# Fitting a nanobody to a PilZ domain-containing protein

A surface that mixes charged and hydrophobic side chains poses a double problem: a binder must cover the nonpolar parts while compensating polar groups for the water they lose. The site studied here, on a PilZ domain-containing protein from Oceanospirillales, spread such a mixture across helices and loops.

Target sequence: MGAKKDQGVNPNRRMKERLPIPDLSIRVRQRSIFSLASDWRAAAGVDFNRYGLALQCNMPYKKGNRLYLSFRGPYISLDNVAAQVVSCERSGEGFRVGAVFLYWQEEEQYDVSFDNSLSRIERIYHDQYYSKASA

Starting nanobody (VHH): QVQLVETGGGLVQPGGSLRLSCTASGFTVSSYDMTWYRQAPGKQRELVAVIFRRTGRTNYTDSVRGRFTISRDNTKNMVYLQMNSLKPEDTAVYYCNVLGYDSWGQGTQVTVSS

Modelled complex:
Amino acid sequence: MGAKKDQGVNPNRRMKERLPIPDLSIRVRQRSIFSLASDWRAAAGVDFNRYGLALQCNMPYKKGNRLYLSFRGPYISLDNVAAQVVSCERSGEGFRVGAVFLYWQEEEQYDVSFDNSLSRIERIYHDQYYSKASA
Amino acid sequence: QVQLVETGGGLVQPGGSLRLSCTASGFTVSSYDMTWYRQAPGKQRELVAVIFRRTGRTNYTDSVRGRFTISRDNTKNMVYLQMNSLKPEDTAVYYCNVLGYDSWGQGTQVTVSS
Repeated sequence: MGAKKDQGVNPNRRMKERLPIPDLSIRVRQRSIFSLASDWRAAAGVDFNRYGLALQCNMPYKKGNRLYLSFRGPYISLDNVAAQVVSCERSGEGFRVGAVFLYWQEEEQYDVSFDNSLSRIERIYHDQYYSKASA
Repeated sequence: QVQLVETGGGLVQPGGSLRLSCTASGFTVSSYDMTWYRQAPGKQRELVAVIFRRTGRTNYTDSVRGRFTISRDNTKNMVYLQMNSLKPEDTAVYYCNVLGYDSWGQGTQVTVSS
């Protein structure tokens, strides 16, 4: 049994280790109150865990913006995951965008299915990363 | 020192019931969102049920909704999982934890077999 942290009102979920996610195709759309059409854009995944991720994007997003994400990869198909932007910084020819997933933000709306789906993706990349380290 | 000890597993016939218990020490269960997870052979550990600290609201993965009930007893510092209408697919090691923690105890084995 490992040591237990005091998780008061603000648990350390966003500070959990994030993993590199090579070969995971991510598409992003932003909800717009003035548009009836949604534009999906490709983004490169930088790192990931079941609580949030970082993306390399070709356009900026403002802190507080809501994004919808779709994930595709070997044995991975997950759509319409809501996330909220927490950071956006210029990075190379584009922007590094940090976001947290919304499924865990509110008790009344906690989504166990998204928790499990995102945790499965996290485990796949955890196992890939640490299997290379054990060589 | 923080500990979570799971008990109450066993072998049961399909359609049967079991009640799992989680004894917490080193912290107060009512101060945290408490969970049950399970891990079947060859599968990844999955969240089964959660009980939230502030409201006592509960939520479940779809495959157990209506059959499993998470609860807590704050005076005994314990968390429970009542499992009814058990199916062979429920066979797994069950773990109690704080939501968001990734340190795990030994768990308790549940086997549903005819």

All structures were predicted and all outcomes computed from the modelled interface, with nothing measured. Each mutant was made from, and compared with, the best design so far, called the incumbent. Mutations were always in the binder, and numbering is sequential along each chain rather than by an antibody scheme.

## 1. L99W

Leu99 in CDR3 rested against the target's Tyr110. Replacing it with tryptophan was computed to be strongly unfavorable. No reliable binding pose emerged, so contacts could not explain the result, and the starting design remained the incumbent.

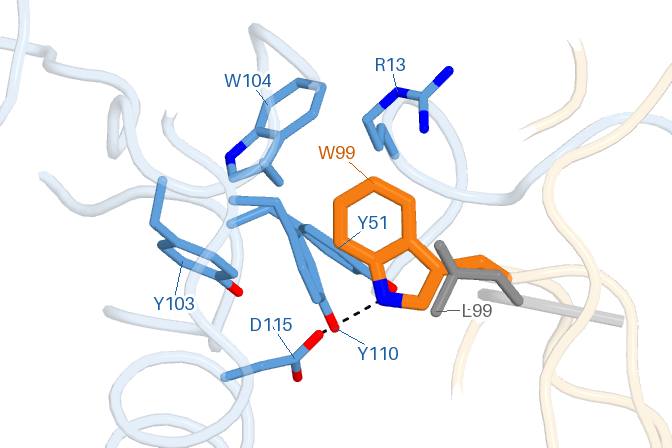
L99W, with the old side chain gray, the new one orange, and target residues including Tyr51, Trp104 and Tyr110 blue. In every panel, a dashed line is a polar contact in that particular model; the text goes by what most predictions agree on, which may be fewer bonds.

## 2. D102E

Asp102 in CDR3 had no consistent partner on the target. Lengthening it to glutamate was computed to be favorable, and the mutation was carried forward. Glu102 formed salt bridges with the target's Lys16 and Arg50, probably because the extra methylene brought its charge within reach. Elsewhere, binder Arg57 gained a salt bridge to target Glu108.

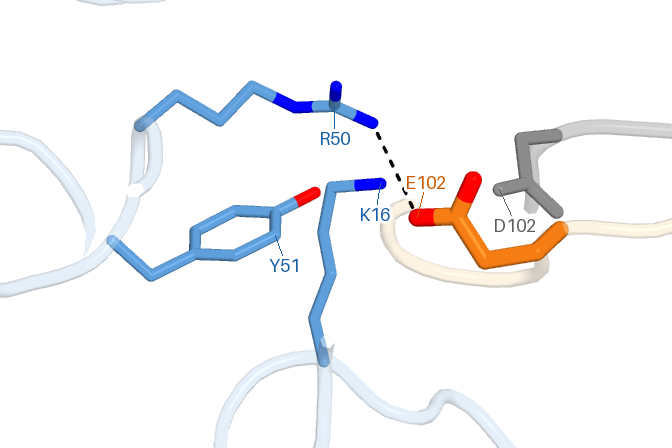
D102E beside target Lys16, Arg50 and Tyr51.

## 3. R57Q/L99F

Arg57 in CDR2 paired with target Glu108, while binder Leu99 touched target Arg13 and Tyr110. The double mutation was computed to be unfavorable. Gln57 still touched Glu108 without the salt bridge, and Phe99 kept only Tyr110. The binder also shifted, drawing its Val2, Phe27 and Val98 away from target Val9. Neither mutation could be blamed individually.

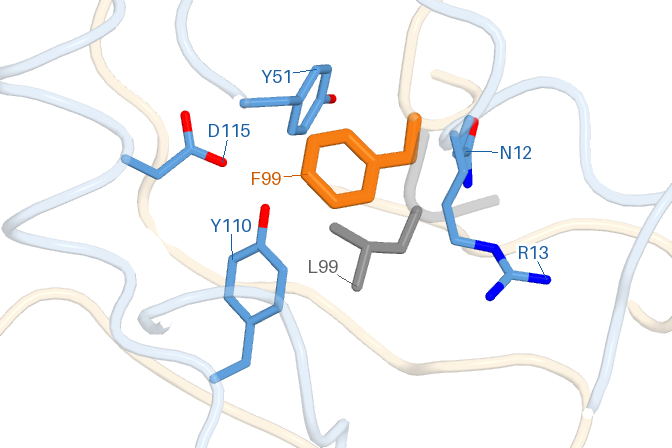
L99F near target Arg13, Tyr51, Tyr110 and Asp115.

## 4. T28G

Thr28 in CDR1 only grazed the target's Asp6. Removing its side chain was computed to be neutral, leaving the incumbent in place. Gly28 made no lasting contact. The salt bridge from binder Arg57 to target Glu108 also disappeared, suggesting that it contributed little.

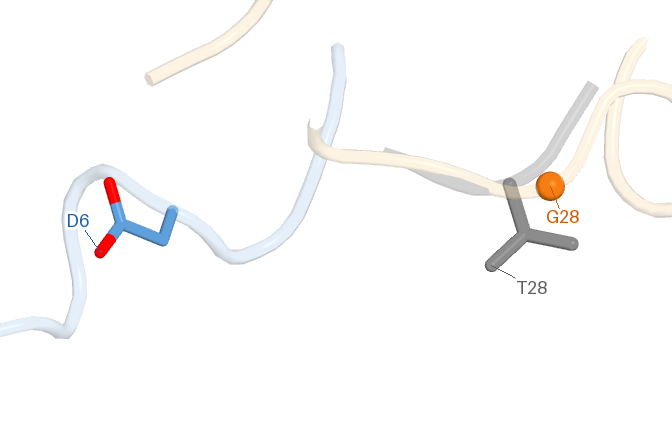
T28G beside target Asp6.

## 5. N59Q

Asn59 in CDR2 hydrogen-bonded to the target backbone at Tyr110 and lay against Val112. Glutamine was computed to be favorable here and joined Glu102 in the incumbent. Gln59 bonded to the backbone of both target residues and nestled against both, so a longer polar side chain apparently suited this stretch. Binder Arg57 lost contact with target Glu108, while a potentially repulsive approach of binder Asp33 to target Glu107 was relieved.

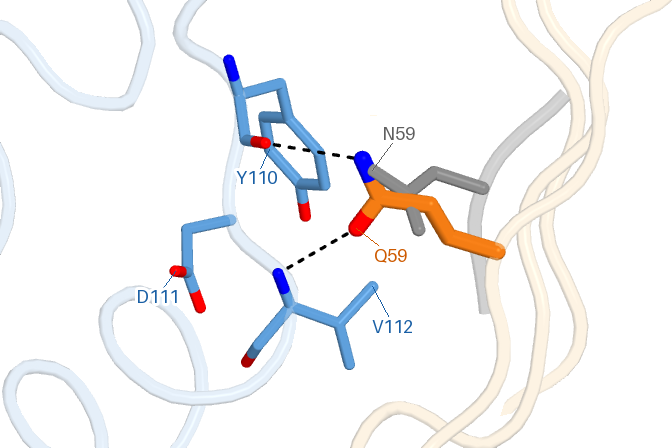
N59Q alongside target Tyr110, Asp111 and Val112.

## 6. R53K

Arg53 in CDR2 sat near another positive charge, the target's Lys5. The exchange for lysine was computed to be neutral and was not kept. Lys53 had no steady partner, and binder Leu47 gained contact with target Tyr110. The original repulsion had probably been weak.

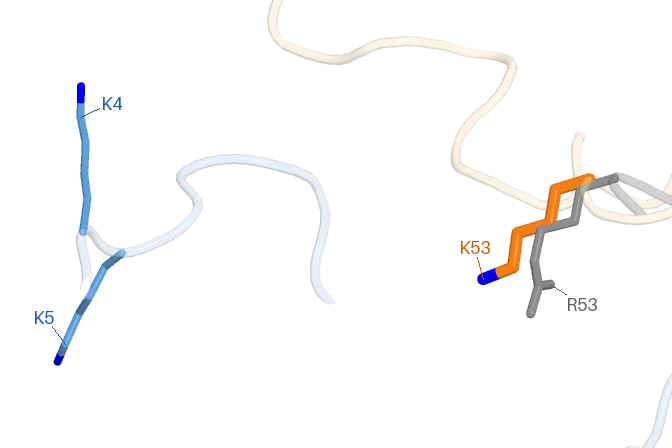
R53K with target Lys4 and Lys5.

## 7. T55I

Thr55 in CDR2 touched target Glu107 and hydrogen-bonded to it. Isoleucine, also branched but lacking the hydroxyl, was computed to be unfavorable. Ile55 made no stable contact, probably because a hydrocarbon offers a carboxylate no hydrogen bond. Binder Leu47 and Tyr101 also lost contact with target Asp115 and Val9, respectively.

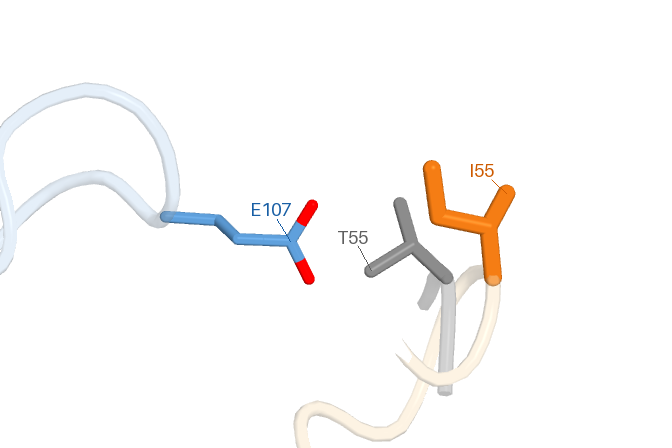
T55I beside target Glu107.

## 8. F27Q/Q59R

Phe27 in CDR1 leaned on target Val9, and binder Gln59 held the target backbone at Tyr110 and Val112. Together the mutations were computed to be neutral, and the incumbent stood. Neither Gln27 nor binder Tyr32 retained contact with Val9. Arg59 bonded instead to the backbone of target Glu108, a residue that binder Arg57 touched again, and binder Asp33 returned near target Glu107. The new backbone bond may have offset the losses.

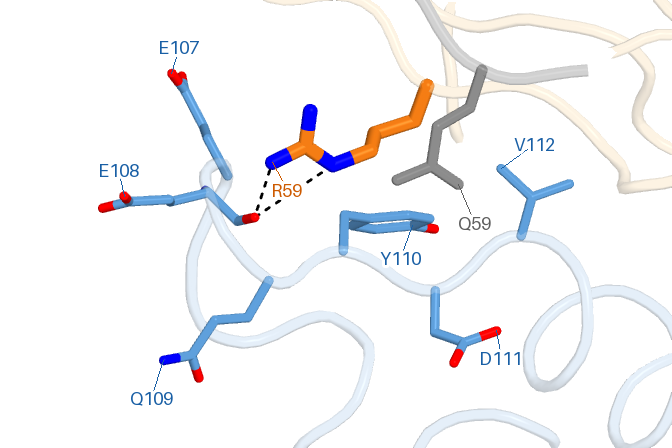
Q59R with the target segment from Glu107 to Val112.

## 9. F27S/L99W

Binder Phe27 and Leu99 lay against target Val9 and Tyr110, respectively. This pair of mutations was computed to be favorable, and both entered the incumbent. Trp99 settled against target Met1, Tyr51, Trp104 and Tyr110, with hydrogen bonds to Tyr110 and Asp115. Ser27 had no regular partner, and binder Tyr32 and Leu47 released target Val9 and Asp115, respectively.

The broad indole ring plausibly drove the gain by joining an aromatic cluster. Yet L99W had fared very poorly in the starting design, so its value seemed to depend on Ser27, Gln59, Glu102 or some combination of them.

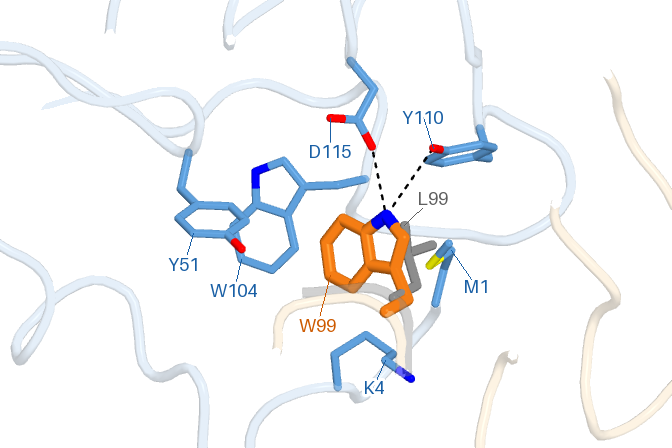
L99W among target Met1, Tyr51, Trp104, Tyr110 and Asp115.

## 10. V50I/W99L

Val50 in CDR2 touched target Tyr110, part of the cluster engaged by binder Trp99. Enlarging the first while returning the second to leucine was computed to be unfavorable. Ile50 retained Tyr110, Leu99 reached only target Val9 and Tyr110, and binder Phe52 picked up Val9. Losing tryptophan's packing and hydrogen bonds was the likelier cause, although V50I was not tested alone.

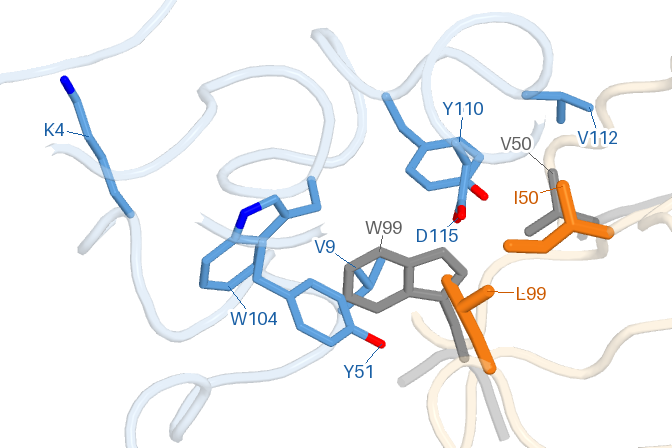
V50I/W99L near target Val9, Tyr51, Trp104 and Tyr110.

## 11. F52H

Phe52 in CDR2 was in contact with target Met1, Glu107 and Tyr110. Histidine in its place was computed to be unfavorable. His52 kept only Tyr110, and the pose moved. Binder Asp33 and Tyr37 gained hydrogen bonds to target Tyr110 and Asp115, but binder Val50, Gln59 and Trp99 lost their respective packing against target Tyr110, Val112 and Tyr51. The smaller, more polar ring probably seated the binder less well.

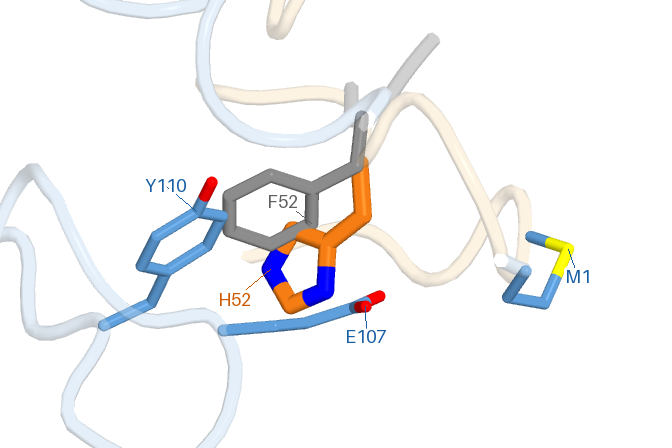
F52H with target Met1, Glu107 and Tyr110.

## 12. F52N

The same Phe52, spanning target Met1, Glu107 and Tyr110, was changed to asparagine. The effect was computed to be strongly unfavorable, and the complex could not be modelled with confidence. Together with the histidine result, this suggested a need for a large nonpolar face.

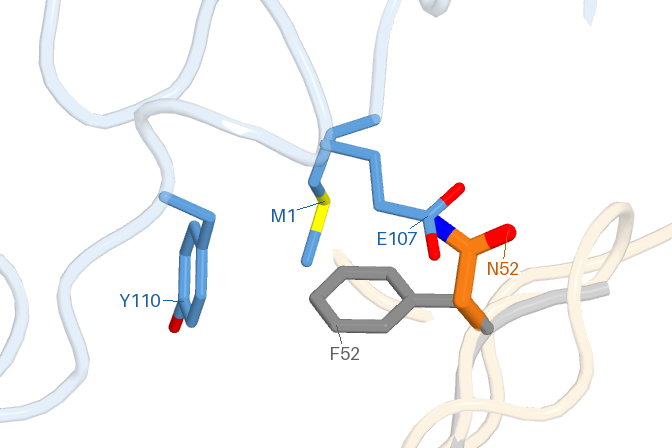
F52N laid onto the incumbent's pose, with target Met1, Glu107 and Tyr110.

## 13. R53H/W99D

Binder Arg53 merely brushed target Gln7, whereas Trp99 engaged the target's aromatic cluster and Asp115. Changing both was computed to be strongly unfavorable, and no dependable pose was found. A carboxylate placed among aromatic rings and near Asp115 was a plausible cause, though the two mutations were not separated.

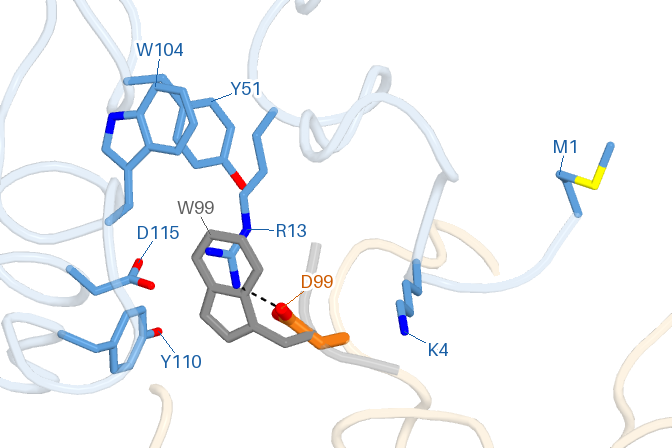
W99D with target residues including Tyr51, Trp104, Tyr110 and Asp115.

## 14. R53T

Binder Arg53, with its marginal contact to target Gln7, was next replaced alone. Threonine was computed to be neutral and was not adopted. Thr53 made no persistent contact. This tolerance pointed further toward W99D as the problem in the preceding mutant.

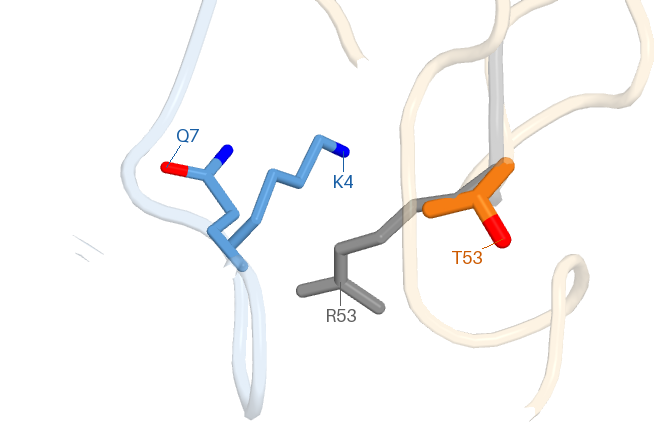
R53T near target Lys4 and Gln7.

## 15. G100T

Gly100 in CDR3 made only glancing contact with target Tyr51. Adding a threonine side chain was computed to be unfavorable. Thr100 did pack against Tyr51, so the contacts did not explain the outcome. The loop may have needed glycine's backbone freedom.

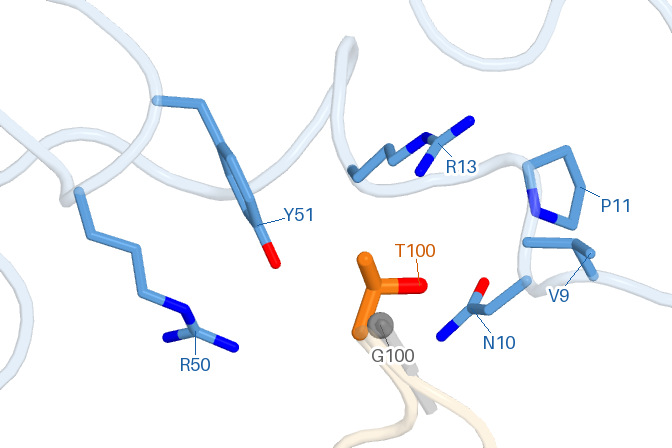
G100T near target residues including Val9, Arg50 and Tyr51.

## What the target asked of a binder

The best design was mutant 9, carrying F27S/N59Q/L99W/D102E. It was computed to be far more favorable than the start, and its interface was predicted with confidence.

Final sequence: QVQLVETGGGLVQPGGSLRLSCTASGSTVSSYDMTWYRQAPGKQRELVAVIFRRTGRTQYTDSVRGRFTISRDNTKNMVYLQMNSLKPEDTAVYYCNVWGYESWGQGTQVTVSS

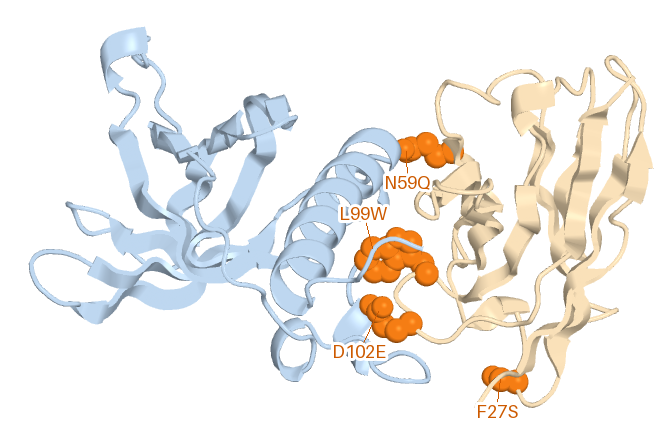
The final complex, with the target pale blue, the binder pale orange and the F27S/N59Q/L99W/D102E side chains as orange spheres.

The predictions favored a hydrophobic core of binder Val50, Phe52 and Trp99 around target Tyr110, with the tryptophan succeeding only alongside the other retained mutations. Around that core they favored polar groups of suitable reach: a hydroxyl at binder position 55 for target Glu107, a long hydrogen-bonding side chain at 59 for the target backbone, and glutamate at 102 for target Lys16 and Arg50. Framework Gln44 and Leu47, never varied, lay along the target's helical residues from Val112 to Arg123.

Binder positions 27, 28 and 53 appeared tolerant of change. The predictions argued against smaller polar residues at 52, a purely nonpolar side chain at 55, a branched residue in place of Gly100 and, less directly, a negative charge at 99.